# Tuning a nanobody against an acidic patch on immunity protein 51

The target is immunity protein 51 of a polymorphic toxin system from Mycobacteriaceae; the sequence shown may be one domain of it. Immunity proteins protect the cell that makes a toxin from that toxin. The binder is a nanobody. Every structure and every outcome below was computed, not measured at the bench, so treat them all as predictions.

Target sequence: MDPFFLDDEDPASVALLLSTGDLTVDAAVEAHGHTPNGDFWTGVAEYLISNYRPDLSDVFEFDPEAGTFAAYGNRDQLLALADLMRPAVTDSDAIGALISTATAAGHEFDD

Starting nanobody: EVQLVESGGGVVQPGGSLRLSCVASRIISVYSTKAWYRQTPGNQRDWLATIFRSGRTVYADSVKGRFTVSRDNAKNTVYLQMNSLRPEDTALYYCRDKVHQYWGQGTLVTVSS

A model of the two together, with the target as the first chain:
Amino acid sequence: MDPFFLDDEDPASVALLLSTGDLTVDAAVEAHGHTPNGDFWTGVAEYLISNYRPDLSDVFEFDPEAGTFAAYGNRDQLLALADLMRPAVTDSDAIGALISTATAAGHEFDD
Amino acid sequence: EVQLVESGGGVVQPGGSLRLSCVASRIISVYSTKAWYRQTPGNQRDWLATIFRSGRTVYADSVKGRFTVSRDNAKNTVYLQMNSLRPEDTALYYCRDKVHQYWGQGTLVTVSS
Repeated sequence: MDPFFLDDEDPASVALLLSTGDLTVDAAVEAHGHTPNGDFWTGVAEYLISNYRPDLSDVFEFDPEAGTFAAYGNRDQLLALADLMRPAVTDSDAIGALISTATAAGHEFDD
Repeated sequence: EVQLVESGGGVVQPGGSLRLSCVASRIISVYSTKAWYRQTPGNQRDWLATIFRSGRTVYADSVKGRFTVSRDNAKNTVYLQMNSLRPEDTALYYCRDKVHQYWGQGTLVTVSS
């Protein structure tokens, strides 16, 4: 699951968590004018869902905090979300390209 | 450090009601997703209810219709209203902040016939 953590103790809503603020990609996020907090990564999740997995629209509850990205929902759908996000979370070139493309498309990050 | 404090537990007769409180420290948003659990001696902790940031709530079947979660932003508090209590509701009740993964110390509810 790296760098994500899956909390499945709650059978009605599994949690997908990402601790923010100490990721390798943070410098790239900051260089592109954003704060790599829970709101930023929620914006990344929403952009990726709308563009690549629209079947995952409106299936998650998001719960961003300054130091944490959190999504709640179905276990298999959360695993799919984690897979969708992992390149952006682990690769500075990938997140940089994503920010540039999303911004050009009019996507607003709420960081 | 203590980040969540449950209170409101006590002894009540079957059919009675109690309202539990979970007070969050000021560094924990009342809006972050909270959940309630209970545990009886020798058993695993059972999930009861969740309130999401959006305000949407979900309940375990065993308590649906009897228990209600709510929150009060001014007091940084999440509540569990428990109605129509039964002896099998006797347990130590815990509040949990799902984002930060904090647990409270618990408050004891005893429903005695």

Both chains are numbered sequentially as shown, so the nanobody positions do not follow an antibody numbering scheme.

The site combines strand residues of the target (Phe5, Asp7, Ala15, Leu17, Thr68, Ala70, Tyr72) with loop residues (Asp10, Ala12, Ser13, Val14, Glu61, Phe62, Asp63, Pro64, Glu65). It is rich in acids, with Tyr72 offering an aromatic surface among them.

In the starting model, the binder's Thr33 in CDR1 hydrogen-bonded to the target's Asp63 and packed on Tyr72. In CDR2, Phe52 packed on Ser13, Glu61 and Tyr72, Arg53 formed salt bridges with Asp63 and Glu65, Ser54 hydrogen-bonded to Glu61, and Arg56 formed a salt bridge with Glu61. In CDR3, Arg96 and Lys98 paired with acids around Asp7, while Val99 packed on Asp63, Glu65 and Thr68. Framework Trp47 sat against Asp10.

## 1. Phe52Asn + Lys98Arg

This pair was predicted to bind far worse than the starting design, which remained the parent. Phe52 had packed on the target's Ser13, Glu61 and Tyr72, and Lys98 had bridged Asp7 and Asp10 while lying against Tyr72. The model gave no reliable placement for the double mutant, so its new contacts cannot be read. Asn is smaller than Phe and not aromatic, which may have cost packing, but this trial alone cannot separate the two mutations.

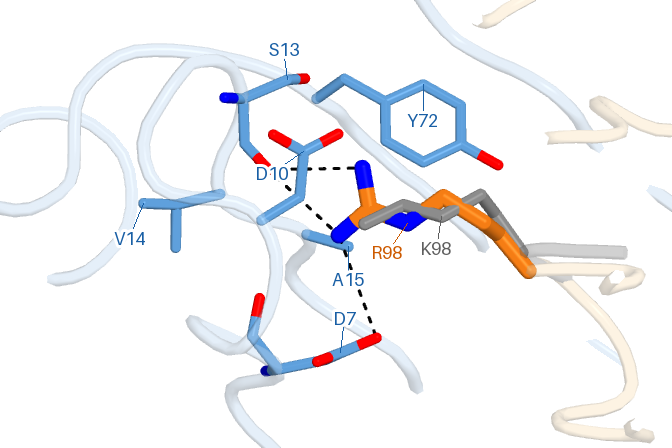
Lys98Arg in close-up, with the old side chain gray, the new one orange and target residues, including Asp7, Asp10 and Tyr72, blue. Each close-up shows one of several predicted models, with close polar atoms joined by dashes; a bond that most other predictions lack is treated as absent in the text.

## 2. Phe52His + Lys98Arg

The calculation favored this pair over the starting design, and it became the new parent. His52 still packed on the target's Glu61 and Tyr72, though no longer on Ser13. Arg98 kept the salt bridge with Asp7 and the packing on Tyr72, gave up Asp10, and gained a hydrogen bond to the backbone of Ser13. Since trial 1 carried the same Lys98Arg, the contrast between them points to His over Asn at position 52, perhaps because His keeps an aromatic ring there.

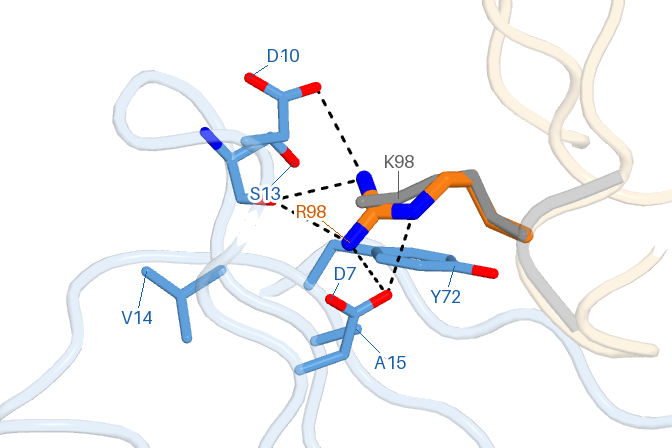
Lys98Arg in close-up, beside target residues Asp7, Asp10, Ser13 and Tyr72.

## 3. Tyr31Ser + Arg56Leu

Computed binding went up again, and the double mutant became the parent. Position 31, in CDR1, made only marginal contact with the target's Asp63 before and after. At position 56, Leu still packed on Glu61 but lost Arg's salt bridge to it. The contacts therefore do not explain the gain, and neither mutation can claim it alone.

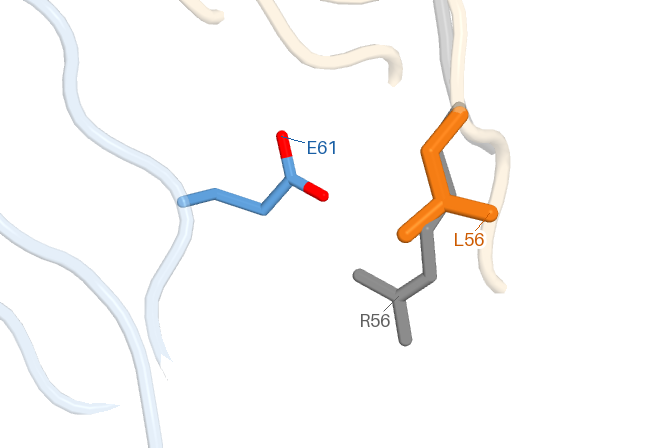
Arg56Leu in close-up, with the target's Glu61.

## 4. Arg53Lys + Arg98Gly

The modelled interface deteriorated badly, and the parent stayed in place. In the parent, Arg53 bridged the target's Asp63 and Glu65 and hydrogen-bonded to the backbone of Pro64, while Arg98 bridged Asp7, hydrogen-bonded to Ser13 and packed on Tyr72. The mutant's pose was too uncertain to compare. Lys keeps the positive charge at 53, whereas Gly has no side chain to replace Arg98; that loss probably contributed, though the shares are unknown.

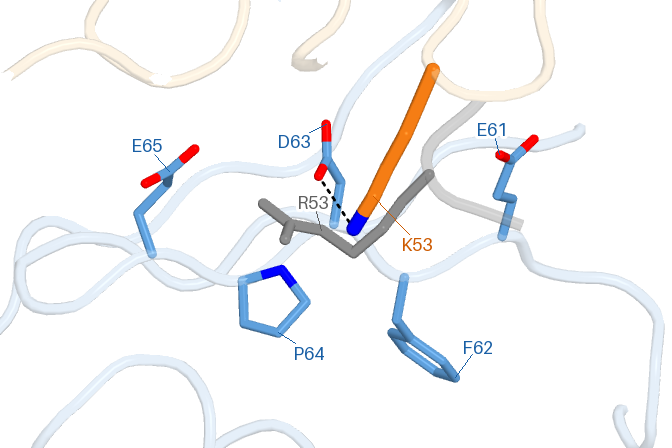
Arg53Lys in close-up, with target residues Glu61 to Glu65.

## 5. Val58Glu

This single mutation, late in CDR2, was predicted to bind better than the parent and replaced it. Neither Val58 nor Glu58 made a steady contact with the target. Elsewhere, the backbone of Trp47 gained a hydrogen bond to the target's Asp10, while Arg98 lost its bond to the backbone of Ser13. These small shifts do not clearly account for the improvement, and no direct contact does either.

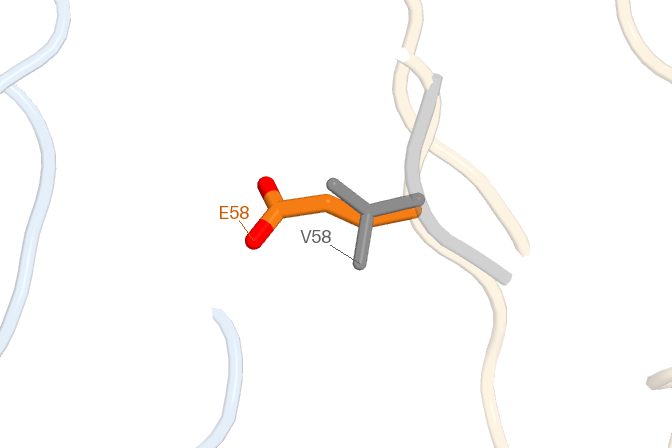
Val58Glu in close-up, where no target residue is close enough to be drawn.

## 6. His52Asn + Val99Ile

Against the new parent, this pair ranked far worse in the predictions and was not carried forward. His52 had packed on the target's Glu61 and Tyr72. Val99 had packed on Asp63, Glu65, Thr68 and Ala70, with its backbone hydrogen-bonded to Tyr72. No trustworthy pose came back for the mutant. The loss of the aromatic ring at 52 may have mattered, as in trial 1, but the slightly larger Ile99 could also have contributed.

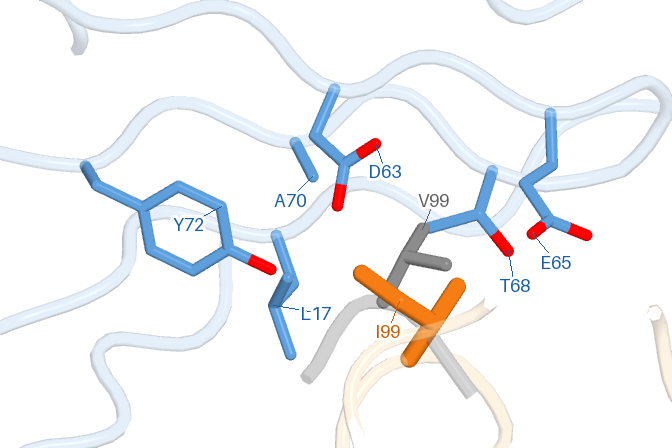
Val99Ile in close-up, with target residues including Asp63, Glu65, Thr68, Ala70 and Tyr72.

## 7. Arg98Val

Computed binding went down sharply, so the parent was kept. Val98 still packed on the target's Tyr72, but the salt bridge with Asp7 and the hydrogen bond to Ser13 were gone. New contacts appeared nearby: Tyr37 packed on Glu9, and Trp47 and Thr50 hydrogen-bonded to Asp10 through their side chains. They did not make up the deficit. The likeliest reason is that Val is uncharged and cannot pair with Asp7.

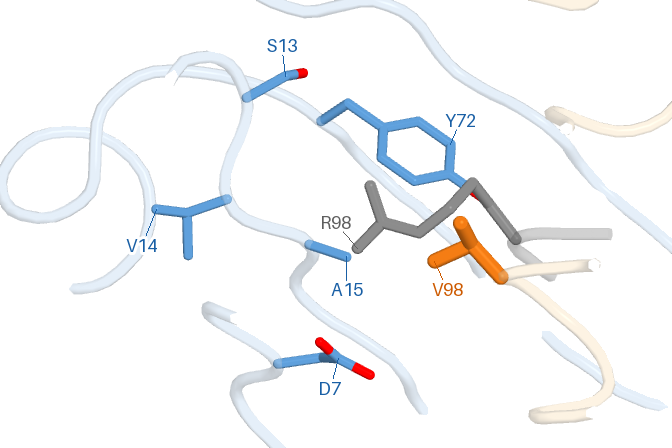
Arg98Val in close-up, with target residues Asp7, Ser13, Val14, Ala15 and Tyr72.

## 8. Ser32Glu + Ser54Trp

The calculation strongly disfavored this pair, and the parent did not change. Ser32, in CDR1, had only grazed the target's Asp63 and Glu65, while Ser54 had hydrogen-bonded to Glu61. The mutant's position on the target could not be settled. Glu32 would bring negative charge towards an acidic area, and Trp54 is far bulkier than Ser; either could have hurt.

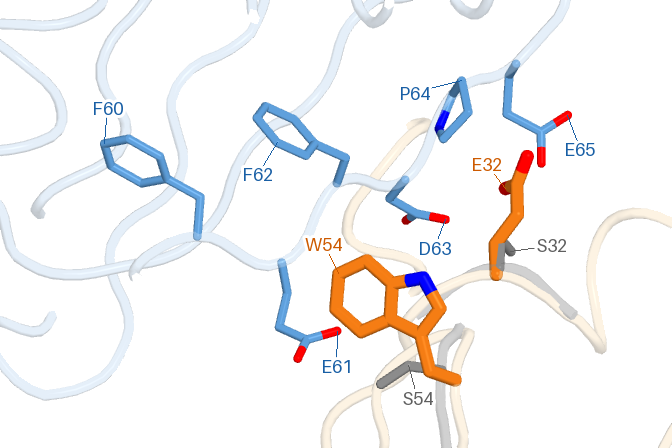
Ser32Glu and Ser54Trp laid onto the earlier design's pose, with target residues Phe60 to Glu65.

## 9. Ser54Val

Tested alone, this mutation was also predicted to bind far worse than the parent, which was retained. Ser54 had given a hydrogen bond to the target's Glu61. The model did not settle on a pose for the mutant, but Val's side chain cannot form hydrogen bonds, so losing that link is a reasonable explanation.

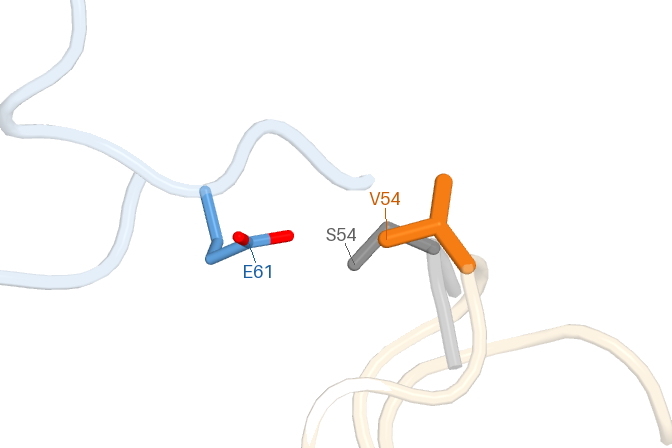
Ser54Val laid onto the earlier design's pose, with the target's Glu61.

## 10. Arg53Gln + Val99Ala

The modelled interface was much poorer than the parent's, and the pair was dropped. Gln53 still packed on the target's Asp63 and hydrogen-bonded to the backbone of Asp63 and Pro64, but both salt bridges, to Asp63 and Glu65, disappeared. Ala99 packed only on Thr68 and lost the backbone bond to Tyr72. Lost charge at 53 and lost bulk at 99 are both plausible causes, and the trial does not separate them.

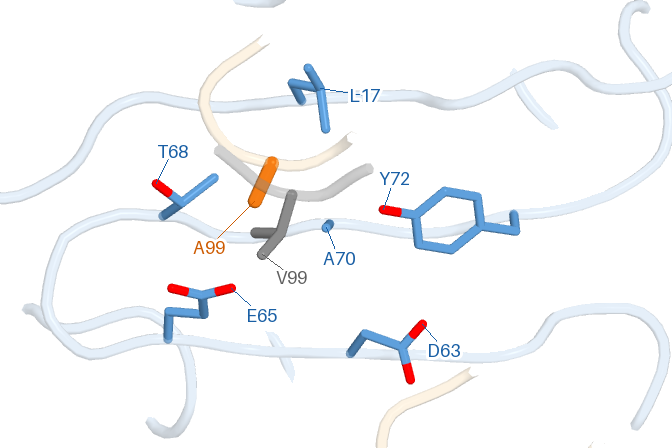
Val99Ala in close-up, with target residues including Asp63, Glu65, Thr68, Ala70 and Tyr72.

## 11. His52Phe

Restoring the original Phe by itself was predicted to weaken binding by a wide margin, so His52 stayed in the parent. Phe52 packed on the same target residues as His52, namely Glu61 and Tyr72. Trp47 lost its backbone bond to Asp10 and its packing on Ser13, while Arg98 regained a bond to the backbone of Ser13. Phe is less polar than His, which may suit the acidic surroundings less well, but the contacts at position 52 do not show why the drop was so large.

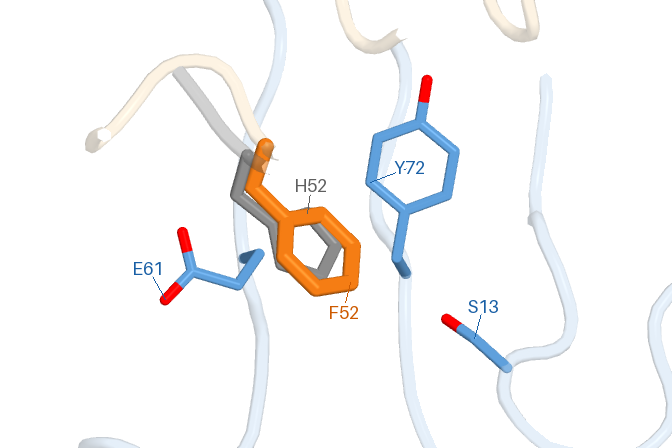
His52Phe in close-up, with target residues Ser13, Glu61 and Tyr72.

## 12. His52Phe + Leu56Arg

With both CDR2 positions returned to their starting residues, the design ranked far worse in the predictions, and the parent held. Phe52 packed on the target's Ser13, Glu61 and Tyr72, and Arg56 recovered its salt bridge with Glu61. Arg98 also gained a salt bridge with Asp10, though it lost its hydrogen bond to Ser13. More listed contacts did not mean a better prediction. Trial 11 suggests that Phe52 was at least part of the problem.

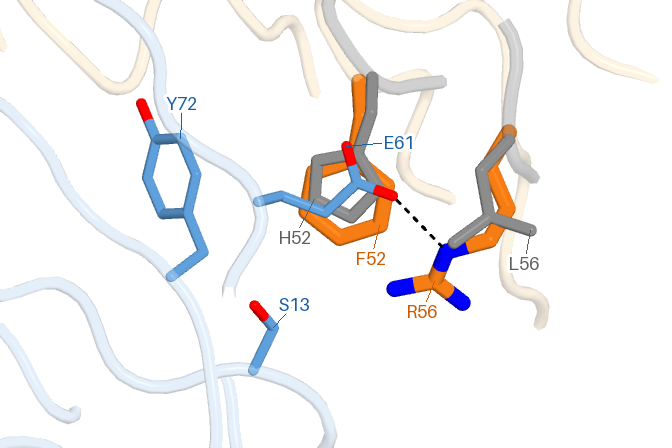
His52Phe and Leu56Arg in close-up, with target residues Ser13, Glu61 and Tyr72.

## 13. Ser32Ala + Ser54Ile

This pair was predicted to be a much weaker binder than the parent, which carried on. Ser32 had made little contact with the target, whereas Ser54 had hydrogen-bonded to Glu61. The mutant's pose was unresolved. Ile, like the Val of trial 9, has no polar group to replace Ser54's, which may explain the result, although Ser32Ala was not tested separately.

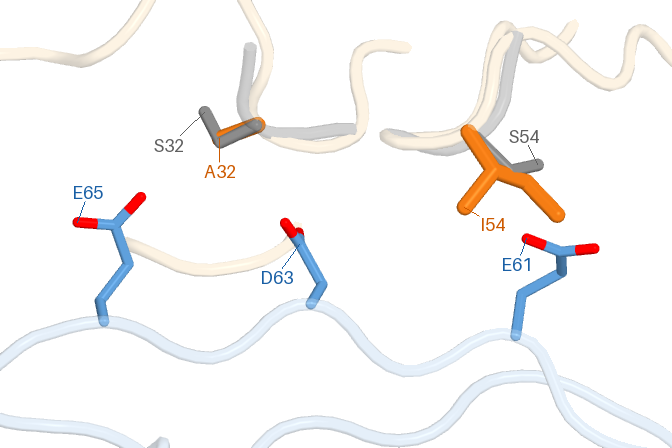
Ser32Ala and Ser54Ile laid onto the earlier design's pose, with target residues Glu61, Asp63 and Glu65.

## 14. Arg53Asn + Arg96Tyr

Computed binding fell steeply, leaving the parent unchanged. Arg53 had bridged the target's Asp63 and Glu65, and Arg96, in CDR3, had bridged Asp7. The new arrangement was not modelled with confidence. Together the mutations removed two positive charges facing an acidic site, a probable cause, but the trial cannot say which loss weighed more.

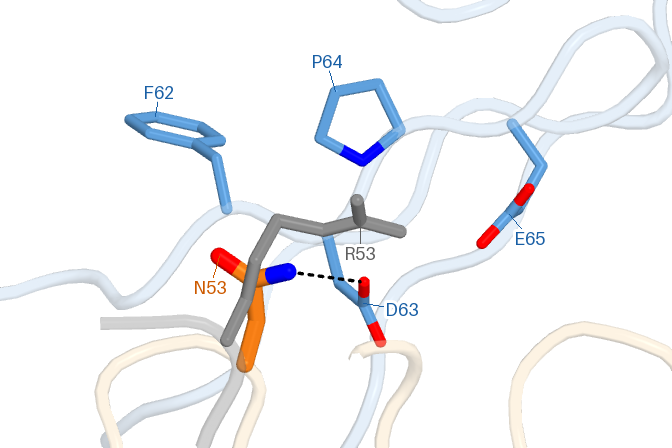
Arg53Asn in close-up, with target residues Phe62, Asp63, Pro64 and Glu65.

## 15. His52Leu + Arg98Trp

The calculation disfavored this pair heavily, and it was set aside. The model moved the nanobody to a different place on the target. There, Leu52 packed on Ala80, Asp83 and Leu84, while Trp98 packed on a largely greasy group including Leu48, Tyr52, Leu84 and Pro87. Two hydrophobic replacements may have favored that surface over the acidic one, though their separate effects are unknown.

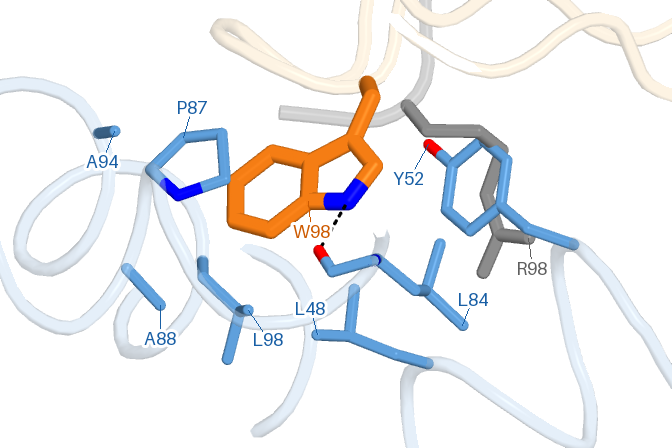
Arg98Trp in the new pose, with the old binder laid onto it and target residues including Leu48, Tyr52, Leu84 and Pro87.

## 16. Thr33Ile

This CDR1 mutation was predicted to bind far worse, and the parent kept Thr33. That residue had hydrogen-bonded to the target's Asp63 through both its backbone and its side chain, and had packed on Tyr72. No dependable pose was available for Ile33. Its side chain cannot hydrogen-bond, so the lost polar link to Asp63 is a likely contributor.

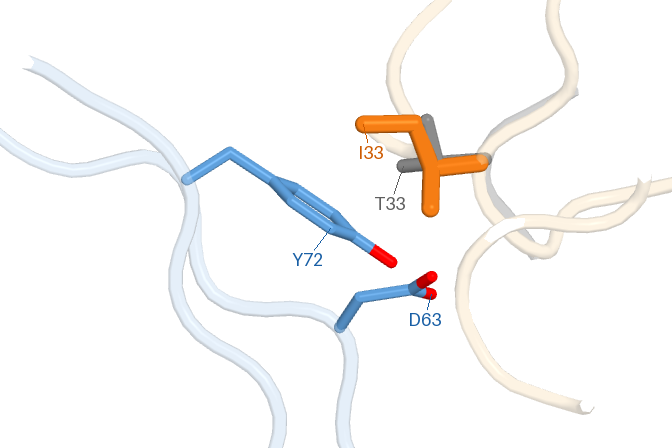
Thr33Ile laid onto the earlier design's pose, with target residues Asp63 and Tyr72.

## 17. Thr33Asn

A polar replacement at the same position also ranked far worse than the parent in the predictions and went no further. Asn33 kept the backbone bond to the target's Asp63 and the packing on Tyr72, but not the side-chain bond to Asp63. His52 also lost its packing on Tyr72, while Trp47 and Thr50 gained side-chain bonds to Asp10. The missing side-chain bond may be part of the reason; polarity alone was evidently not enough for the model.

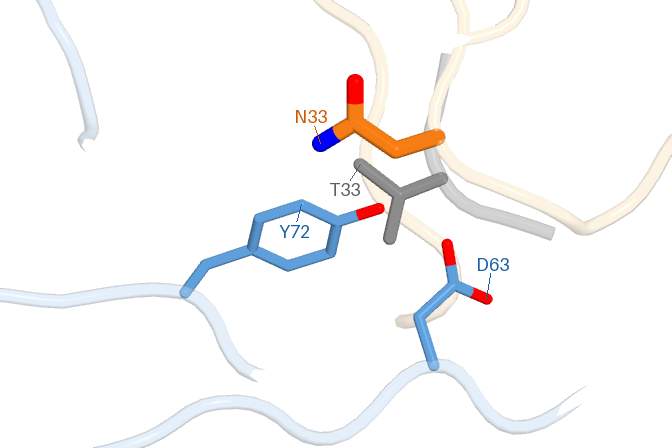
Thr33Asn in close-up, with target residues Asp63 and Tyr72.

## 18. Arg98Tyr

This mutation was predicted to reduce binding severely, so the parent was not replaced. Arg98 had joined a salt bridge with the target's Asp7 to a hydrogen bond with Ser13 and packing on Tyr72. The mutant's pose was not reliable enough to read. Tyr is aromatic and polar but carries no positive charge to pair with Asp7, which fits the result for Val98.

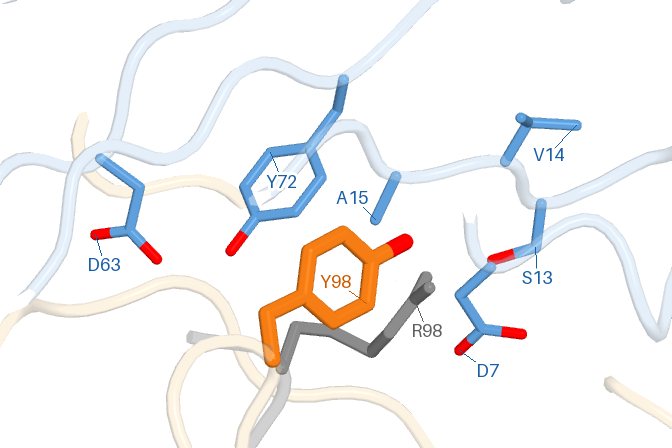
Arg98Tyr laid onto the earlier design's pose, with target residues including Asp7, Ser13, Asp63 and Tyr72.

## The overall best design

The best design was the one from trial 5. It carries Tyr31Ser, Phe52His, Arg56Leu, Val58Glu and Lys98Arg, and it was predicted to bind far better than the starting nanobody, with a confidently modelled interface.

Final nanobody: EVQLVESGGGVVQPGGSLRLSCVASRIISVSSTKAWYRQTPGNQRDWLATIHRSGLTEYADSVKGRFTVSRDNAKNTVYLQMNSLRPEDTALYYCRDRVHQYWGQGTLVTVSS

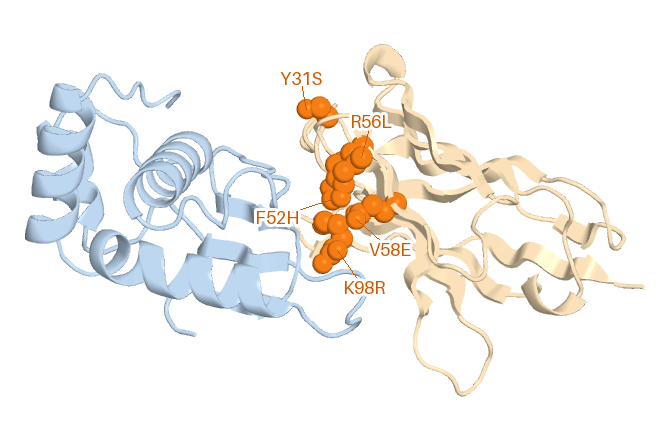
The whole final complex, with the target pale blue, the binder pale orange and the side chains that differ from the start shown as orange spheres.

## What this target wants from a binder

The predictions favor positive charge where the binder meets the target's acids. The clearest case is position 98, where Arg pairs with Asp7 and also packs on Tyr72: Val and Tyr each failed there alone. Whether Arg beats the original Lys was never isolated. Arg53, facing Asp63 and Glu65, and Arg96, facing Asp7, look worth keeping, but they were only changed alongside other residues.

Small polar side chains suit two positions. Thr33 appears valuable for its bonds to Asp63, since both Ile and Asn were heavily disfavored. Ser54 bonds to Glu61, and Val alone was enough to spoil the prediction; Ile and Trp fared no better in pairs.

At position 52, His is favored over Phe, and over Asn when Arg98 is present. Val99 fills a spot beside Thr68 and Ala70, and neither Ala nor Ile helped there, though both were tested in company. Leu56 and Glu58 belong to the best design for reasons the contacts do not reveal.

What to avoid, on these predictions, is trading the Arg at 98 for an uncharged residue, or the hydrogen-bonding side chains at 33 and 54 for greasy ones. Nor should contacts simply be counted: several variants gained new ones and still ranked far worse.